Q: What is the target, and where does the binder sit?

A: It is a MIP18 family-like domain-containing protein from Arcobacteraceae. The site combines acidic loops with hydrophobic side chains on nearby loops and helices.

Q: The target sequence is: MKTFNKDEINQKVIEKLKTIQDLELPINIFDLGIIYKTNVENSDNKVQVNIEMTLIDSRCNSTKSFTDEIISTVQSINEVDICTIKFVFTPKWEITMISPEGLEQLRNANPNKKD

The starting design, an 89-residue minibinder, is: SIEKIIKLIREVLKELDEDDKSRSDIQRIAERAIKKYADKEDEKESLREFMQELFMILLKILRHNGKNGKNKEFRNAIYQLIYELAKFQ

Computed backbone of the complex, before any changes:
């Protein structure tokens, strides 16, 4: 029997999002700060994950491929039946939204860096 | 530090082609920021605007040239510059 807990499922979603790297920057999409909200709900005997996220540049050419990867990755969680994505642009993404972990990922992309 | 950011900007500019539009874009936003700073109008806001605008130009450079289109050293200089911009705030 599968255990069901919204908080545990949400944590699994976050962990899965951290496995997806941005196309331009060497930072995973969660630590990049573009994931504004994750919501886990149980409706009609289905577990649904709703993701609100933004784009750094609204003129991205690969949006479908990008969203398909996110959906597939989140739906690979055993408890998750459906994943949806809603793009939002308020607040506007800013460079300060990169997490400390994201900054470390960016710093580590330079193999000669010692600091 | 602002000194490190300036050094990294120079490194990126050195590696850009002379006719690259990003070179003129970086020069234009830097000139605007310097004028606002000299006039003492919103010094902190002017610097923040510069940093955000520079970041967007750097992303365009990465996208246009691709991860495989430039040498690794140039790409890492851009990453380091982005790191310093993000940390400056």
């Amino acid at each position: 029997m599968k255990t069901f807990n919204k908080d545990e499922i949400n944590q699994k979603v976050i962990e899965k999002l951290k496995t997806i790297q941005d196309l331009e920057l060497p930072i995973n999409i969660f630590d990049l700060g573009i994931i504004y909200k994750t919501n886990v709900e149980n409706s009609d005997n289905k577990v649904q994950v709703n993701i609100e996220m933004t784009l750094i540049d609204s003129r991205c050419n690969s949006t479908k491929s990008f969203t398909d990867e996110i959906i597939s990755t989140v739906q690979s969680i055993n408890e998750v039946d459906i994943c949806t994505i809603k793009f939002v642009f308020t607040p506007k993404w800013e460079i300060t939204m990169i997490s400390p972990e994201g900054l470390e990922q960016l710093r580590n992309a330079n193999p000669n860096k010692k600091d | 530090s602002i000194e490190k950011i300036i050094k990294l900007i120079r490194e990126v500019l050195k590696e850009l082609d002379e006719d690259d539009k990003s070179r003129s874009d970086i020069q234009r936003i830097a000139e605007r920021a310097i004028k606002k700073y000299a006039d003492k109008e919103d010094e902190k806001e002017s610097l923040r605007e510069f940093m955000q605008e520079l970041f967007m130009i750097l992303l365009k450079i990465l996208r246009h040239n691709g991860k495989n289109g430039k040498n690794k050293e140039f790409r890492n200089a851009i990453y380091q510059l982005i790191y310093e911009l993000a940390k400056f705030q």

How are variants judged?

A: All structures and binding changes are computed, not measured. Each variant is compared with the reference, the best design so far. The binder engages the target through helices 3 and 4.

Q: Do G66R and N76Y improve the binder's affinity?

A: Yes, predicted affinity improves, and this becomes the reference. On helix 3, Gly66 has no steady contact, whereas arginine forms a salt bridge with target Glu24. On helix 4, Asn76 rests against target Asn110, and the broader tyrosine also covers Ala109 and Pro111. Either substitution could contribute.

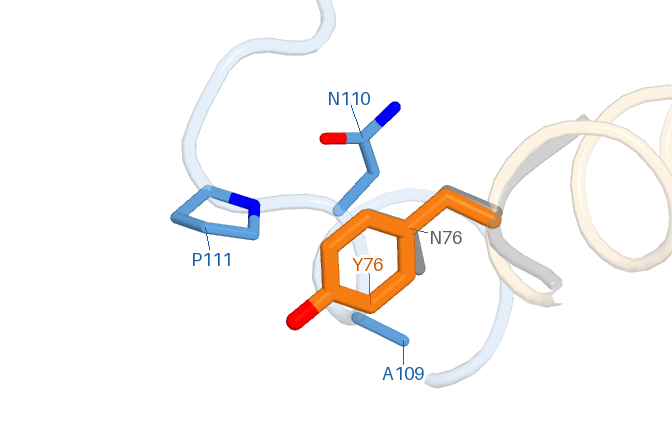
N76Y beside target Ala109, Asn110 and Pro111, with the old side chain gray, the new one orange and target residues blue. In every panel, a dashed line is a polar contact in that particular model; some don't hold up in repeat predictions, and the text doesn't count them.

Q: Is the variant with Q52E, Y76W and Y79M an improvement or a regression?

A: A predicted regression. Binder position 52 loses its faint touch on target Glu94. Trp76 gives up target Pro111, and Met79 keeps Pro26 and Leu106 but loses Ala109. The tyrosines may fit this surface better.

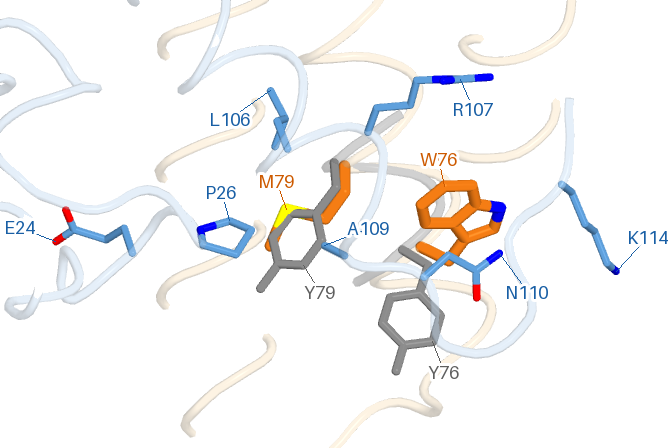
Y79M and Y76W near target Pro26, Leu106, Ala109 and Asn110.

Q: Would R63E, R66K and A86V hurt the binder's grip?

A: No, predicted binding holds steady, and the reference stays. Both arginines' salt bridges to target Glu24 give way to backbone hydrogen bonds, and Glu63 brings like charges together. On helix 4, Val86 reaches target Ile98 and Leu103 in place of Ile95, perhaps compensating.

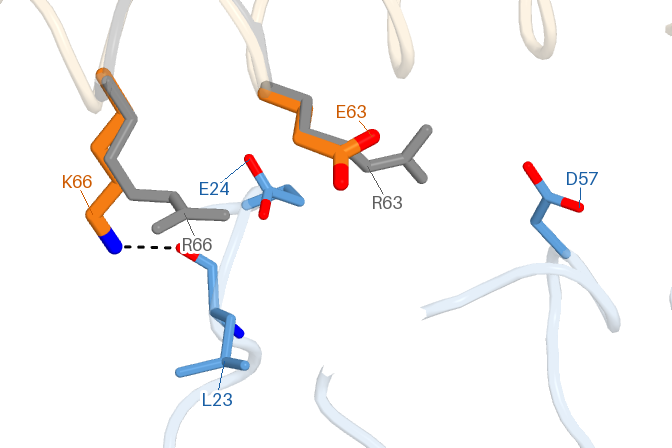
R63E and R66K with target Leu23, Glu24 and Asp57.

Q: Are F55L, L62Y and Y76E likely to be harmful?

A: Yes, the predicted loss is large. Phe55, on helix 3, spans target Leu25, Ile56, Trp93 and Ile95, while the smaller leucine reaches only the last two. Glu76 merely grazes the loop that tyrosine covers. Tyr62 settles against target Glu24, apparently without making up for the lost packing.

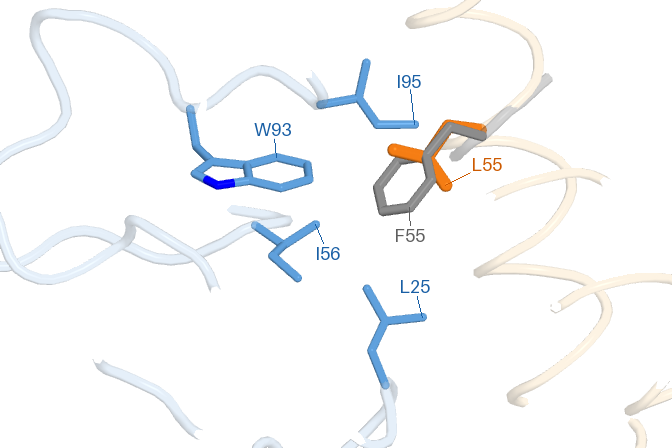
F55L among target Leu25, Ile56, Trp93 and Ile95.

Q: Are R66L and Y79R harmful or helpful to the complex?

A: Very harmful, as modelled. Leu66 touches target Glu24 but cannot form arginine's salt bridge. Arg79 still meets target Pro26 and Leu106, but both it and binder Tyr76 lose Ala109. A charged group probably suits this nonpolar patch poorly.

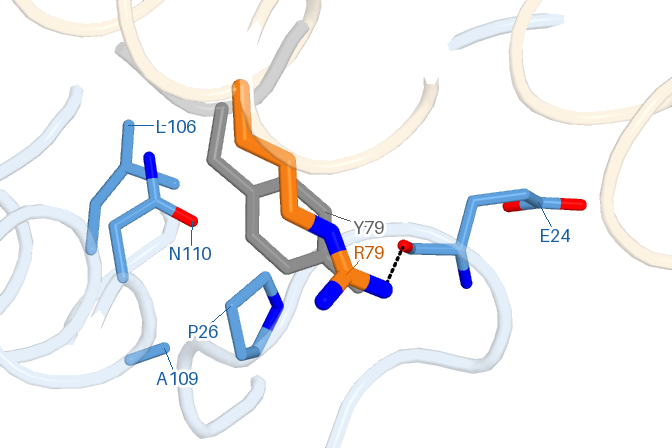
Y79R near target Pro26, Leu106 and Ala109.

Q: Do L16A, K35A and D42Q raise affinity?

A: No, predicted affinity drops. These positions, in binder loops and helix 2, have no steady target contact before or after. Binder Met56 loses target Asp57, but the contacts offer no clear explanation.

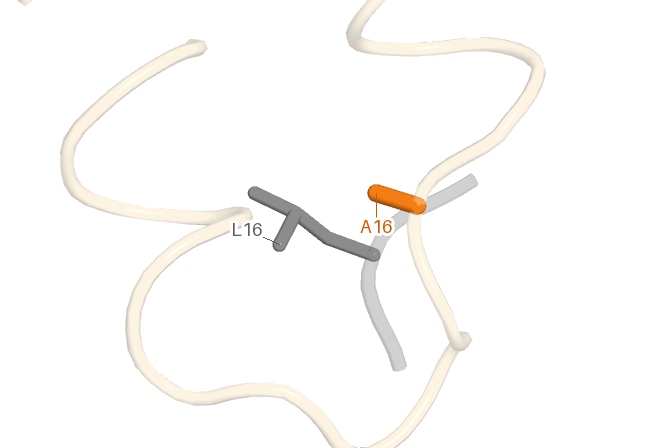
L16A, with no target residue close enough to draw.

Q: Are Q52H, L59K and Y76Q a step forward or back?

A: Neither; predicted binding is on par, so the reference stands. On helix 3, Lys59 keeps leucine's contacts with target Glu24, Leu25 and Ile56 and adds salt bridges to Asp22 and Glu24. Gln76 trades packing against target Ala109 for a hydrogen bond to its backbone. His52, like glutamine, only brushes the target.

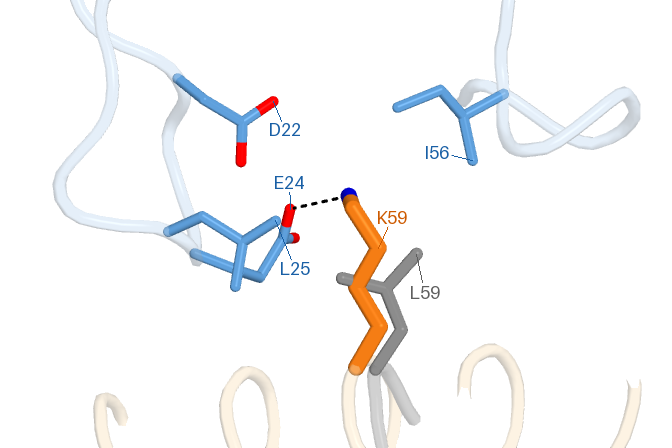
L59K with target Asp22, Glu24, Leu25 and Ile56.

Q: Would R66L with I82A loosen the grip?

A: No, binding is expected to hold, and the reference is unchanged. The salt bridge to target Glu24 goes again, and Ala82, on helix 4, retains little of isoleucine's contact with Leu106. Binder Leu62 and Arg63 now lean on Glu24. Since R66L is tolerated here, Y79R is the likelier cause of the earlier large loss.

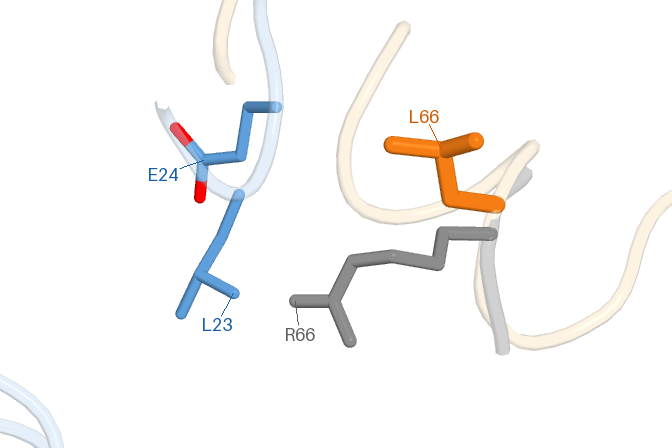
R66L beside target Leu23 and Glu24.

Q: Are L59I, I82V and Y83W likely to do damage?

A: No, they are likely neutral, and are not kept. Ile59 loses target Ile56, while Val82 adds Leu25 to its Leu106 contact. Trp83 lies against target Leu103, Leu106 and Arg107 just as tyrosine does, suggesting that either ring serves.

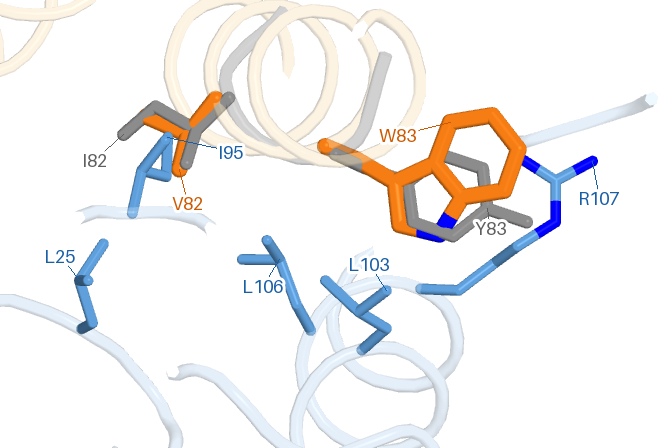
Y83W and I82V near target Leu25, Leu103, Leu106 and Arg107.

Q: Do F55H, R66Q and I82L harm or help?

A: They harm predicted binding. The more polar His55 keeps only target Ile95 from phenylalanine's hydrophobic cluster. Gln66 replaces the salt bridge with hydrogen bonds to the backbone of target Leu23 and Glu24, and position 82 shifts from Leu106 to Ile95. Losing Phe55 is a plausible cause, though it is not isolated.

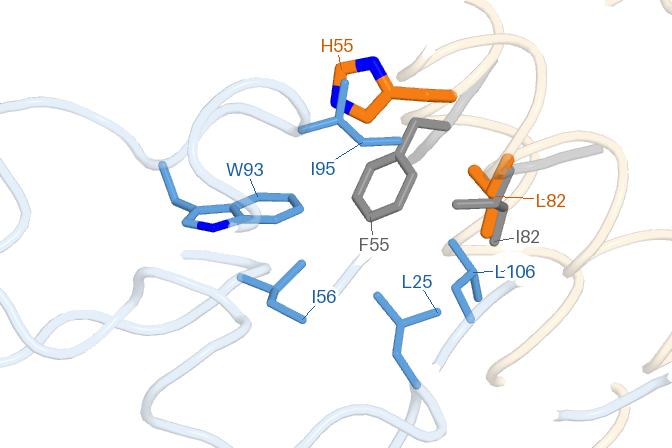
F55H and I82L with target Leu25, Ile56, Trp93, Ile95 and Leu106.

Q: Do S46T, I82L and A86V improve affinity?

A: Yes, predicted affinity rises, making this the reference. Val86 again exchanges target Ile95 for Ile98 and Leu103, and Leu82 this time stays on Leu106. Binder Phe55 gains target Ile98 and Gln89 gains Ile95, although Tyr76 loses Ala109. Position 46, on helix 3, has no steady contact either way. A better-filled hydrophobic patch may explain the gain.

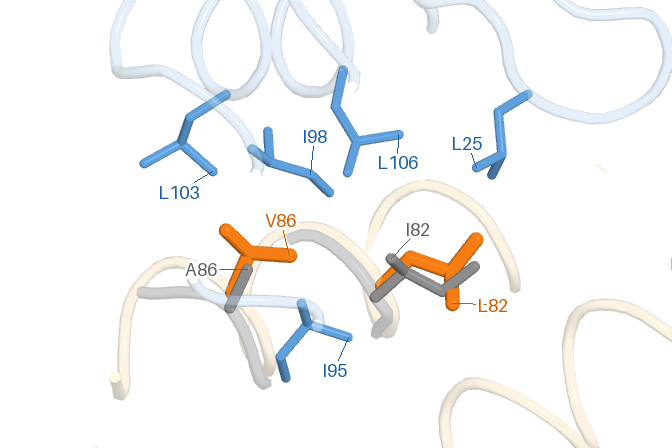
A86V and I82L near target Ile95, Ile98, Leu103 and Leu106.

Q: Is the variant with K7R, L59Y and Q80D an improvement or a regression?

A: A predicted improvement, and the new reference. Tyr59 keeps leucine's contacts with target Leu25 and Ile56, extends to Glu24 and Asp57, and hydrogen bonds to Asp22. Its ring and hydroxyl seem suited to this mixed surface. On helix 4, Asp80 hydrogen bonds to target Asn110, which glutamine only skims. Binder Arg63 moves its salt bridge from target Glu24 to Asp57, while position 7 stays off the interface.

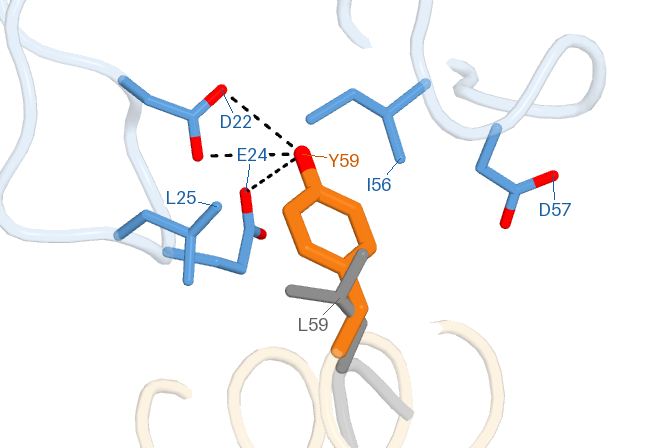
L59Y with target Asp22, Glu24, Leu25, Ile56 and Asp57.

Q: Would K14A and I29E hurt the grip?

A: Yes, they are predicted to weaken it. These positions, on helices 1 and 2, have no steady target contact, yet binder Tyr59 loses its bond to target Asp22 and Tyr83 loses Lys113. Replacing isoleucine with a charge might disturb the binder's fold, but that is conjecture.

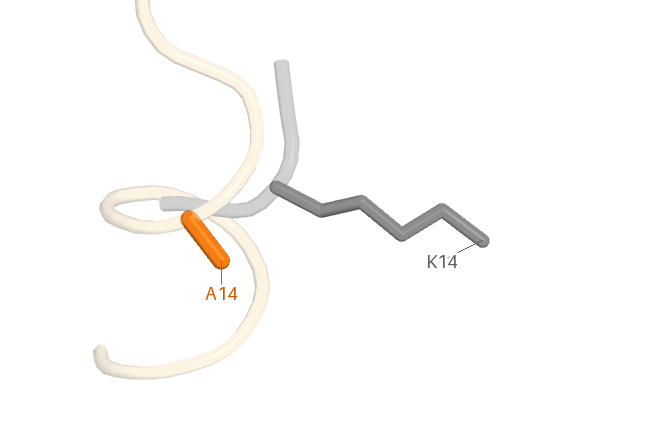
K14A, with the old binder laid onto the new pose and no target residue close enough to draw.

Q: Are L62H, V86L and K87W likely to be harmful?

A: Yes, predicted binding falls sharply. His62 stays against target Glu24 and adds a bond to its backbone, and Leu86 adds Ile95. However, Trp87 scarcely reaches target Leu103, where lysine rests. Binder Tyr59 loses target Asp22 and Asp57, and Leu82 loses Leu106. The extra bulk may shift both helices.

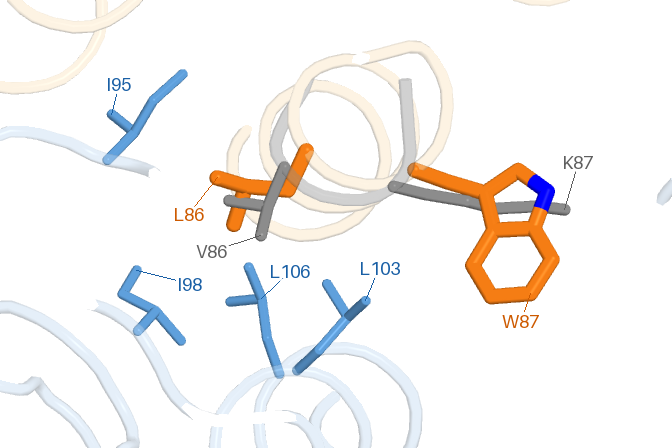
V86L and K87W near target Ile95, Ile98, Leu103 and Leu106.

Q: Are R48L and F88N harmful or helpful?

A: Harmful, by prediction. Arg48, on helix 3, forms a salt bridge with target Glu94, whereas leucine lies against Ile95. Position 88 has no steady target contact in either form. The lost charge pair may matter, but so might removing a large hydrophobic residue from helix 4.

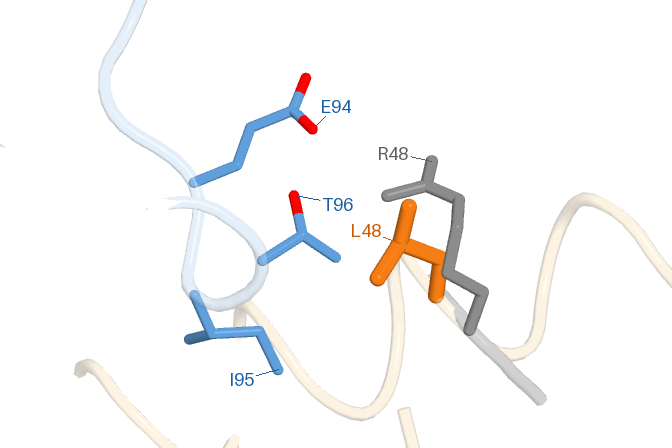
R48L beside target Glu94, Ile95 and Thr96.

Q: Do L8M, M51L and L85I increase affinity?

A: No, predicted affinity is steady, so they are not kept. Position 8 stays off the interface, position 51 loses a glancing contact with target Ile95, and position 85 keeps one. These conservative substitutions change little at the interface.

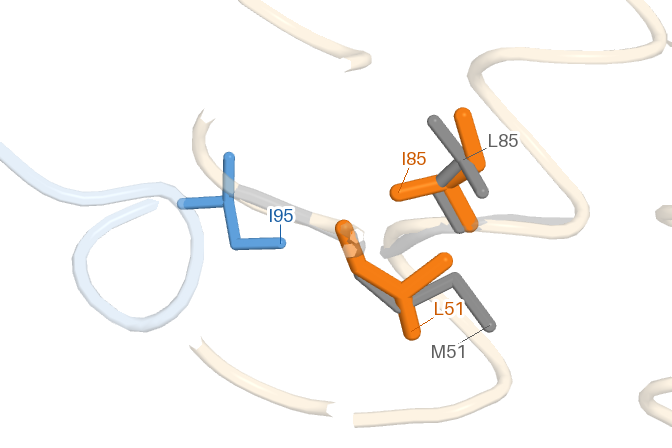
L85I and M51L near target Ile95.

Q: Which design is best overall?

A: The one carrying K7R, S46T, L59Y, G66R, N76Y, Q80D, I82L and A86V. Its predicted binding is far better than the starting design's, with a confidently modelled interface.

Its sequence is: SIEKIIRLIREVLKELDEDDKSRSDIQRIAERAIKKYADKEDEKETLREFMQELFMILYKILRHNRKNGKNKEFRYAIYDLLYELVKFQ

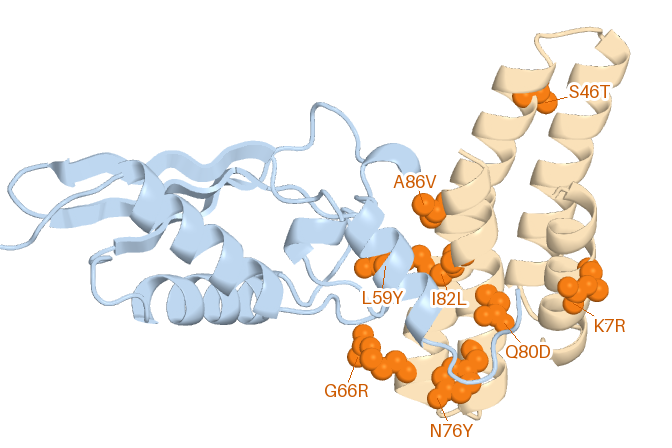
The final complex, with the target pale blue, the binder pale orange and side chains that differ from the start as orange spheres.

Q: What does this target want from a binder?

A: The predictions favor a hydrophobic center with polar partners around it, though substitutions come in groups, so individual roles are inferred. Binder Phe55 covers target Leu25, Trp93, Ile95 and Ile98. Tyr79 and an aromatic at 83 flank target Leu106, with Leu82 and Val86 filling in against that residue, Ile98 and Leu103.

Around the center, they favor binder Tyr59 bonding to target Asp22, and Tyr76 and Asp80 meeting Asn110. Binder Arg48, Arg63 and Arg66 pair with target Glu94, Asp57 and Glu24, although the last two arginines can be replaced in some combinations.

They disfavor smaller or more polar residues at binder position 55, methionine or arginine at 79, and added bulk at 62, 86 and 87 together. Even substitutions away from the interface can cost predicted binding.